User: The target is a DUF1858 domain-containing protein, possibly a single domain of it.

Target sequence: MAEKIADLNKTLYDLTAEYPELIDALFELGFMGVKNPVMRETHGKQMTVKTGCGHLGLDLKQVAAALRAKGFTVKE

Starting nanobody: QLQLVESGGGLVQAGGSMRLSCAASGTISEMWVGWHRQAPGKQRELVAKIGGGVTIYDDSVKGRFTISRDNTKNTVYLQMNSLKVEDTAVYYCAASVWDGISETYWGQGTQVTVSS

This is the structural model for those sequences.
């Protein structure tokens, strides 16, 4: 089975380009701008899941757990 | 451009309840939408915000205030219970596409006054 790796140190742009199914998941977790392609290509290149949790006030552990529940191996 | 109009403010006794509404002129389902407040002589502060499946509250209002959204009406609500005099402020609705902190659109504000 191919392993899906969500590297929380990658930019939102790179992560969603590699795994487009993460767009809806990240949106529901509070990364609202990832549904907008223009925002992914601009702001999304300057923010990672890790730094975005700090900026947006989101709980990194909860976000990681949600990604694992979707079948990802999470690299913190 | 998106317009936000607050309503529901006014005078209320301490311990009372009040519901604020924020009506948007367009779709807000893909935005962070929240309430900020500014008391006299203080900086504007976030009260609550909702985005995707996430709600975030300032610690001073947790357990007393509830933010909710009705996407079919493009409206966000703030239910305020157990009101205290220190909740007295102008309350602003704000919407942001990206981060919910760098607000893109602001309402005009509605006054909430809590008397003892």
């Amino acid at each position: 089975m191919a392993e899906k790796i969500a590297d929380l140190n990658k930019t939102l742009y790179d992560l969603t380009a590699e795994y487009p199914e993460l767009i809806d998941a990240l949106f529901e977790l509070g990364f609202m701008g990832v549904k907008n392609p223009v925002m992914r290509e601009t702001h999304g290149k300057q923010m990672t899941v890790k730094t975005g949790c700090g900026h947006l006030g989101l709980d990194l552990k909860q976000v990681a757990a949600a990604l694992r529940a979707k079948g990802f191996t999470v690299k913190e | 451009q998106l317009q936000l109009v607050e309503s529901g403010g006014g005078l209320v006794q301490a311990g009372g309840s009040m519901r604020l509404s924020c009506a948007a002129s367009g779709t807000i389902s893909e935005m962070w939408v929240g309430w900020h407040r500014q008391a006299p002589g203080k900086q504007r502060e976030l009260v609550a915000k909702i985005g995707g499946g996430v709600t975030i509250y300032d610690d001073s209002v947790k357990g007393r205030f509830t933010i909710s959204r009705d996407n079919t009406k493009n409206t966000v609500y703030l239910q305020m219970n157990s009101l205290k005099v220190e909740d007295t402020a102008v309350y602003y609705c704000a919407a942001s596409v990206w981060d919910g902190i760098s607000e893109t659109y602001w309402g005009q504000g509605t006054q909430v006054t809590v008397s003892s």

How does this binder sit?

Reply: Every structure and binding change here is computed from modelled interfaces, not measured. Numbering runs sequentially along each chain, without an antibody scheme.

All three binding loops participate. In CDR1, Glu30 rests on target Phe27, while Trp32 covers target Gly30 and Met32, hydrogen-bonding to that glycine's backbone. In CDR2, Lys49 hydrogen-bonds to target Leu56's backbone, Gly53 hydrogen-bonds to target Glu28, and Val54 meets target Leu29. In CDR3, Val97 touches target Met39, Asp99 hydrogen-bonds to target His55, and Trp98 nestles among target Leu12, Gly33, Met39, His43, Gly44 and Met47.

Each binder mutant is compared with the parent sequence, meaning the best design so far.

User: What does changing valine 54 to isoleucine do?

Reply: It is predicted to be harmful. Valine lies against target Leu29, where an extra carbon may fit poorly, though the mutant cannot be placed reliably.

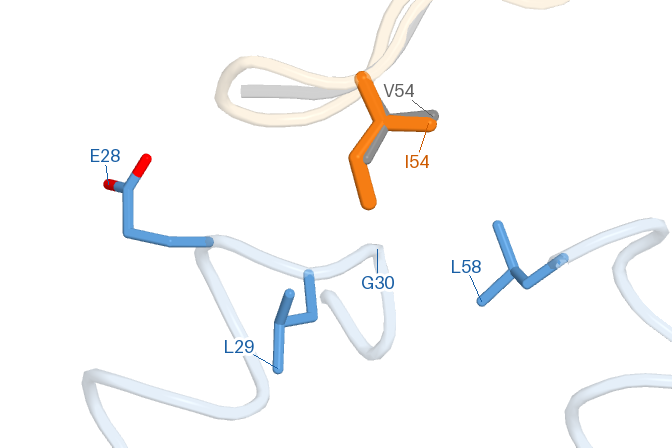
Valine 54 to isoleucine overlaid on the parent's pose near target Leu29, with the old side chain gray, the new orange and target residues blue. Each close-up shows one of several predicted models, with close polar atoms joined by dashes; some don't hold up in repeat predictions, and the text doesn't count them.

User: What about serine 96 to arginine together with isoleucine 101 to leucine?

Reply: This mutant is predicted to bind better and becomes the parent sequence. Leu101 settles against target His55, which isoleucine only grazes, while binder Trp98 loses target Met39. Neither residue at 96 makes a stable contact, but the two edits' contributions cannot be separated.

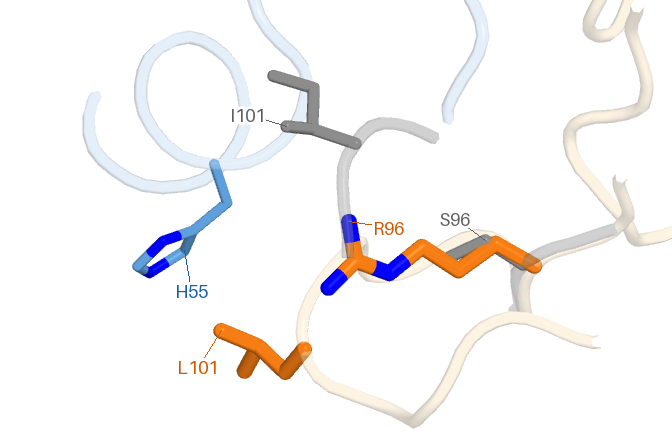
Serine 96 to arginine and isoleucine 101 to leucine, with target His55 and the old binder overlaid on the new pose.

User: And glycine 52 to isoleucine?

Reply: Predicted affinity is much lower. Glycine skims target Phe27, Glu28 and Met32, perhaps leaving no room for a branched side chain. The mutant's pose is uncertain.

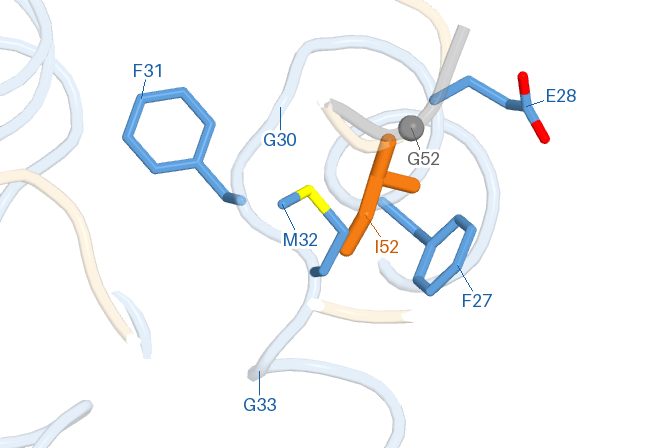
Glycine 52 to isoleucine, overlaid on the parent's pose near target Phe27, Glu28 and Met32.

User: How does glycine 51 to aspartate fare?

Reply: It scores far below the parent sequence, with no dependable pose. Glycine brushes target Glu28, Gly30 and Met32, so a side chain may crowd that surface.

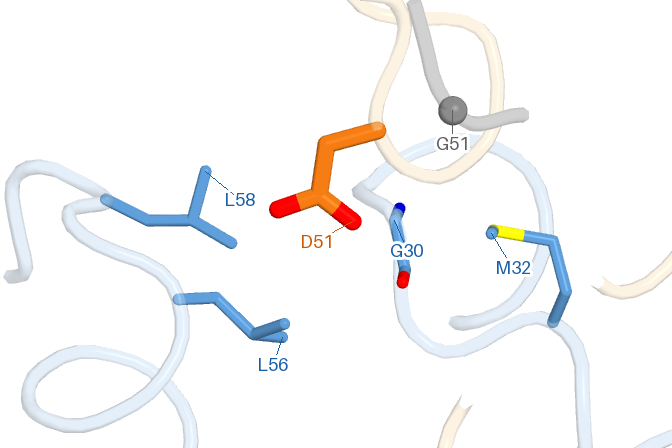
Glycine 51 to aspartate, overlaid on the parent's pose near target Gly30 and Met32.

User: Glycine 53 to arginine?

Reply: The edit is predicted to diminish binding. Arginine keeps the backbone-to-backbone bond with target Glu28 and adds packing and a salt bridge there, but loses glycine's second hydrogen bond. The charge pair may not repay that loss.

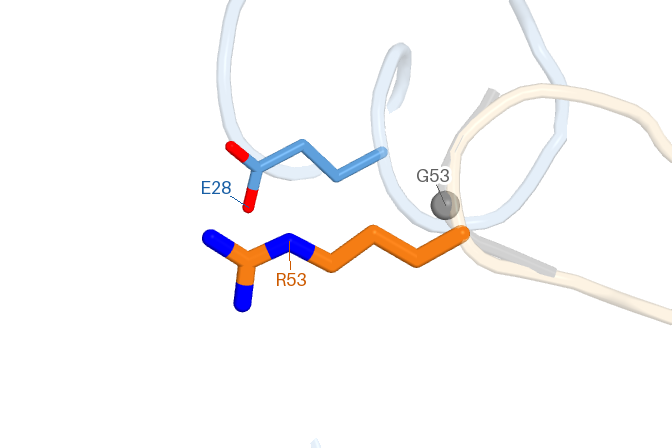
Glycine 53 to arginine beside target Glu28.

User: What happens with serine 29 to leucine?

Reply: It is predicted to be helpful and carries forward. Serine scarcely reaches target Phe27, whereas leucine lies against the ring, a plausible hydrophobic gain. The backbones of binder Asp99 and Gly100 gain hydrogen bonds to target His55, although binder Trp32 loses its bond to target Gly30.

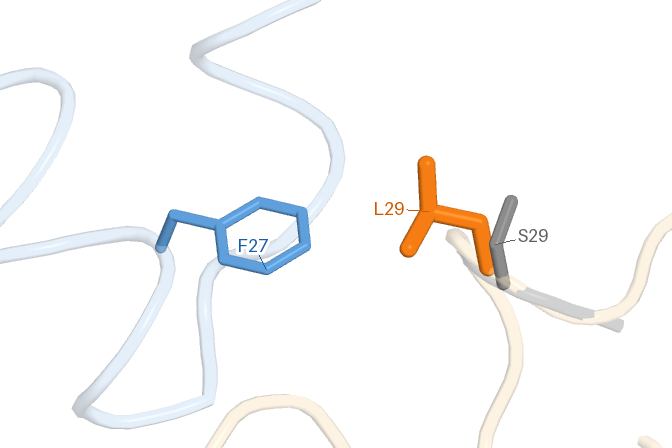
Serine 29 to leucine beside target Phe27.

User: And aspartate 99 to glutamate?

Reply: This mutant is predicted to bind far worse. In the parent sequence, aspartate hydrogen-bonds to target His43 and, through its backbone, to target His55. Glutamate merely leans on target His55 and Leu56, and binder Gly100 loses its bond too. The extra carbon probably disrupts this polar arrangement.

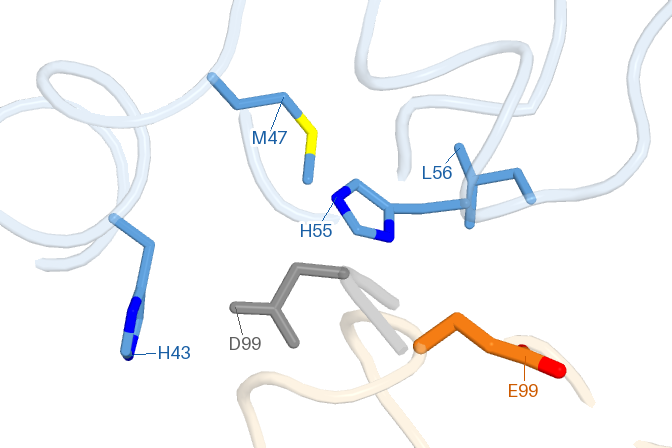
Aspartate 99 to glutamate among target His43, Met47, His55 and Leu56.

User: What about methionine 31 to tyrosine?

Reply: Predicted affinity is higher, so the edit stays. Both residues only graze target Met32, suggesting an indirect effect. Binder Glu30 gains a hydrogen bond to target Asn36 and binder Asp99 reaches target Met47, while binder Leu29 leaves target Phe27 and binder Gly100 loses its bond.

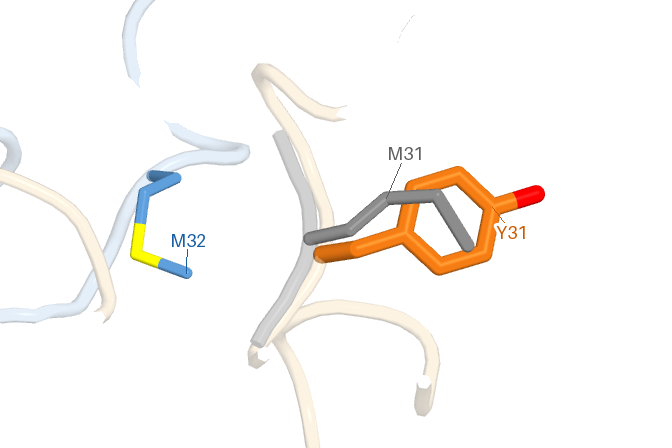
Methionine 31 to tyrosine near target Met32.

User: Valine 54 to phenylalanine?

Reply: It is predicted to be very harmful. Phenylalanine retains target Leu29, reaches target Leu58 and Gln62, and adds a backbone bond to target Glu28. These added contacts do not explain the drop.

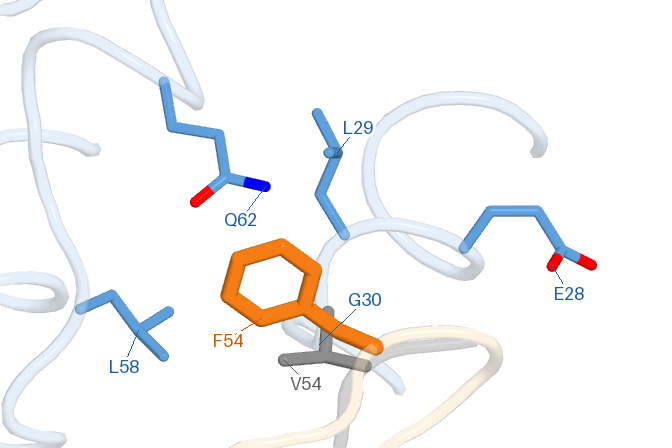
Valine 54 to phenylalanine among target Glu28, Leu29, Leu58 and Gln62.

User: What does glycine 51 to histidine do?

Reply: It is predicted to diminish binding sharply. No reliable pose emerges, but a ring may not fit where glycine skims target Gly30 and Met32.

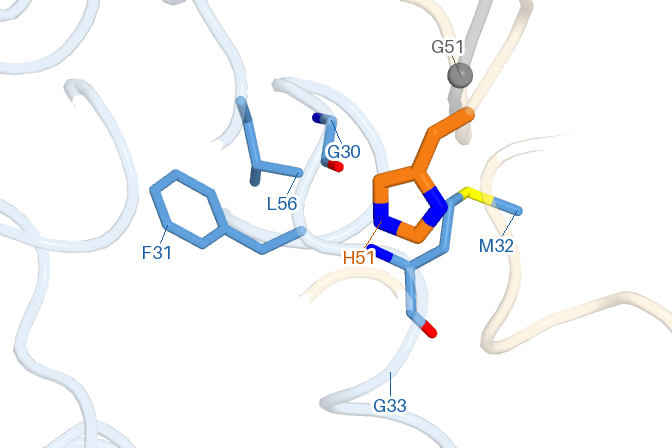
Glycine 51 to histidine near target Gly30 and Met32.

User: And tryptophan 98 to tyrosine?

Reply: The mutant scores far below the parent sequence. Tryptophan touches target Leu12, Phe31, Met32, Gly33, His43 and Met47, and tyrosine keeps only the last. Its smaller ring apparently cannot span this largely hydrophobic patch. Binder Leu101 also loses target His55.

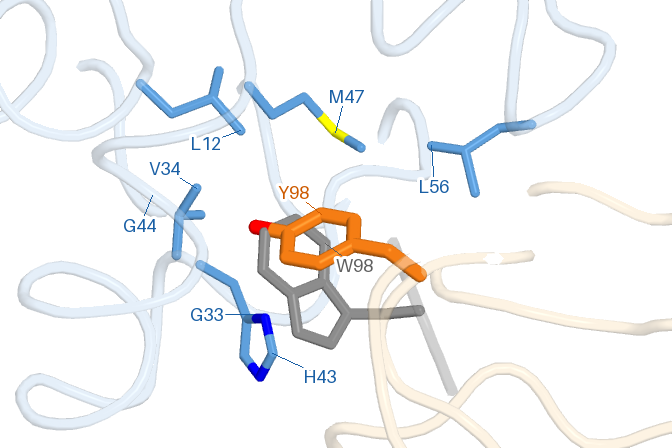
Tryptophan 98 to tyrosine near target Leu12, Gly33, His43 and Met47.

User: Glycine 52 to tyrosine?

Reply: Predicted affinity is far lower, and the pose is unresolved. As with isoleucine, bulk probably prevents glycine's close approach to target Phe27, Glu28 and Met32.

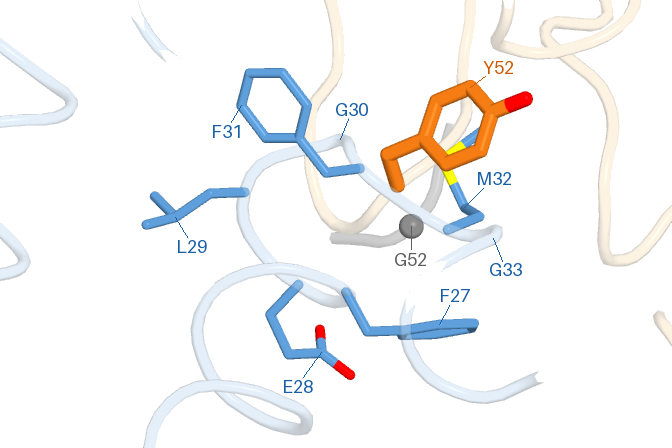
Glycine 52 to tyrosine, overlaid on the parent's pose near target Phe27, Glu28 and Met32.

User: How about arginine 96 to aspartate?

Reply: It is predicted to bind much worse. Neither residue steadily touches the target, yet binder Glu30 loses its bond to target Asn36, binder Trp32 leaves target Leu56, and binder Trp98 trades target Phe31 for Met39. Reversing the charge may shift the loops.

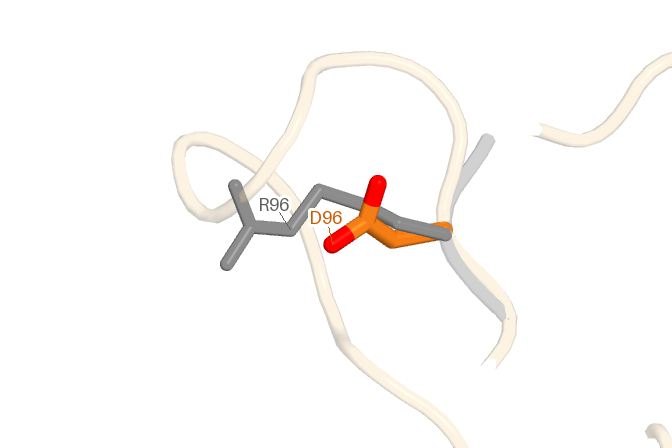
Arginine 96 to aspartate, with the old binder overlaid on the new pose and no target residue close enough to draw.

User: Valine 54 to lysine?

Reply: This edit is predicted to be strongly harmful. The mutant's placement is uncertain, but like isoleucine and phenylalanine, lysine is larger than valine, suggesting that the spot beside target Leu29 favors something compact.

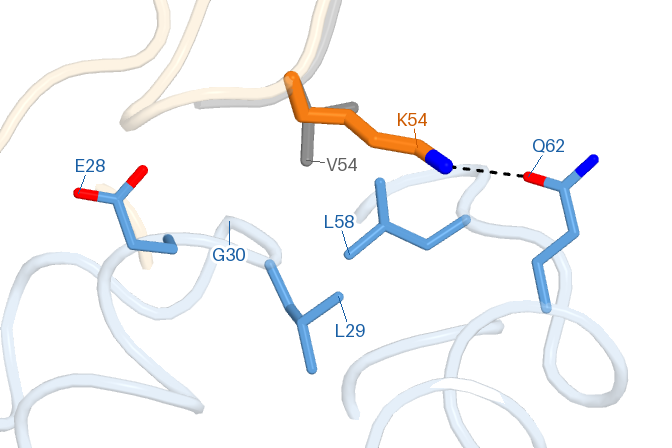
Valine 54 to lysine near target Glu28, Leu29 and Leu58.

User: And glycine 51 to asparagine?

Reply: It scores far below the parent sequence, without a trustworthy pose. Together with aspartate and histidine, this suggests little room beside target Gly30 and Met32, or a backbone shape that needs glycine.

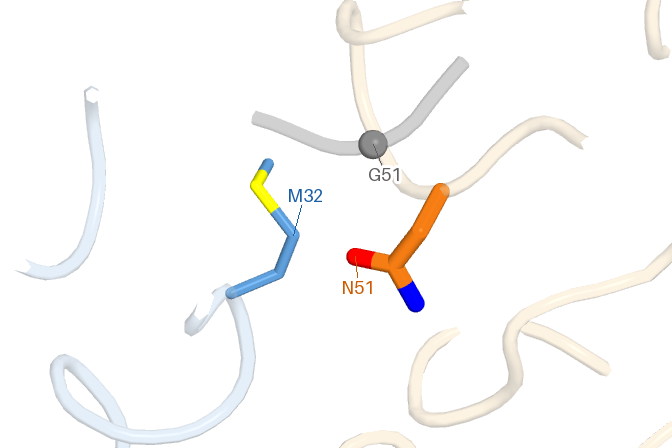
Glycine 51 to asparagine near target Met32.

User: What about valine 97 to leucine?

Reply: It is predicted to boost binding and joins the parent sequence. Valine by now has no lasting target contact, whereas leucine reaches target Met39 and His43, probably thanks to its longer hydrophobic side chain. Binder Glu30 and Trp98 also pick up target Met39.

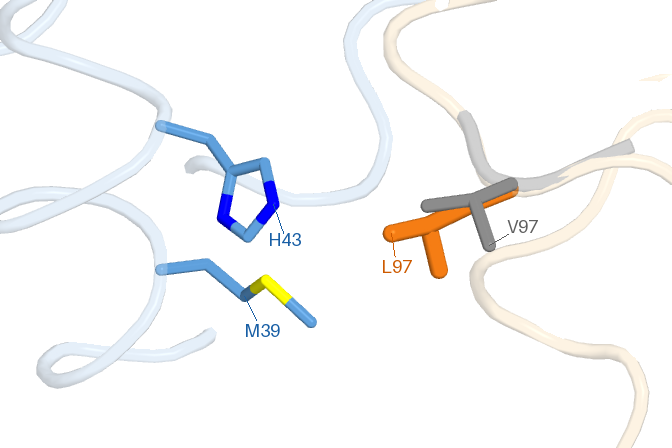
Valine 97 to leucine beside target Met39 and His43.

User: How does tryptophan 98 to valine fare?

Reply: The mutant is predicted to bind far worse and cannot be placed with confidence. Tryptophan spans target Leu12, Phe31, Met32, Gly33, Met39, His43 and Met47. Valine is hydrophobic too but, like tyrosine, is probably too small to cover that patch.

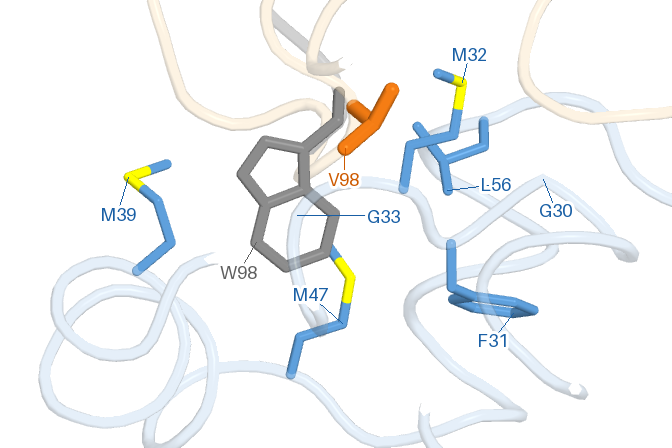
Tryptophan 98 to valine near target Phe31, Met32, Gly33, Met39 and Met47.

User: With leucine now at 97, what does aspartate 99 to glutamate do?

Reply: Predicted affinity is again much lower. Aspartate rests on target Met47, with its backbone bonded to target His55. Glutamate yields no convincing pose, so excess length remains only a likely explanation.

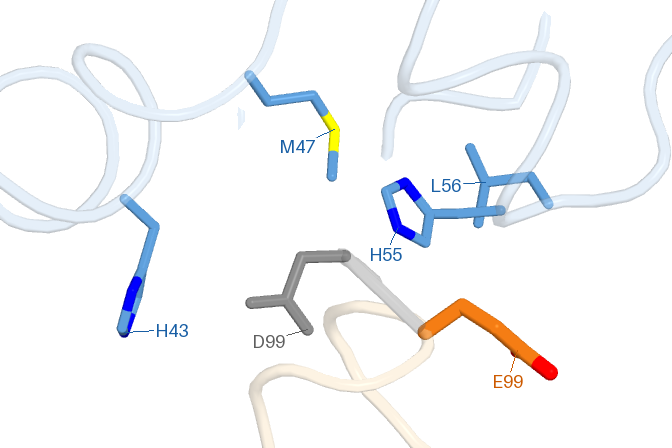
Aspartate 99 to glutamate near target His43, Met47, His55 and Leu56.

User: Which design comes out best overall?

Reply: The one combining serine 29 to leucine, methionine 31 to tyrosine, serine 96 to arginine, valine 97 to leucine and isoleucine 101 to leucine. It scores far above the starting design, and its interface is predicted with confidence.

Final nanobody: QLQLVESGGGLVQAGGSMRLSCAASGTILEYWVGWHRQAPGKQRELVAKIGGGVTIYDDSVKGRFTISRDNTKNTVYLQMNSLKVEDTAVYYCAARLWDGLSETYWGQGTQVTVSS

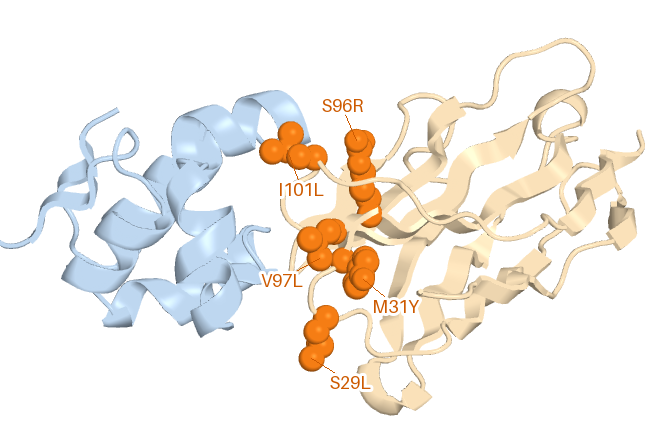
The final complex, with the target pale blue, the binder pale orange and side chains that differ from the start as orange spheres.

User: What does this target want from a binder?

Reply: The predictions favor a large aromatic anchor, binder Trp98, on the patch around target Phe31, Met39 and Met47. Nearby, they favor leucine at 97 against target Met39 and His43, and the short Asp99, whose backbone bonds to target His55. Binder Leu101 also meets that histidine, though its benefit is seen only together with binder Arg96.

In CDR2, they favor glycines at 51, 52 and 53, the last bonding to target Glu28, and the compact Val54 on target Leu29. Binder Leu29 and Tyr31 are each predicted to be helpful when introduced, though neither ends with a firm contact. Three untested binder residues complete the interface: Glu30 bonds to target Asn36, Trp32 covers target Gly30, Met32, Leu56 and Leu58, and Lys49 bonds to target Leu56's backbone.

The predictions argue against adding bulk at binder positions 51 to 54, shrinking Trp98, lengthening Asp99 or placing aspartate at 96.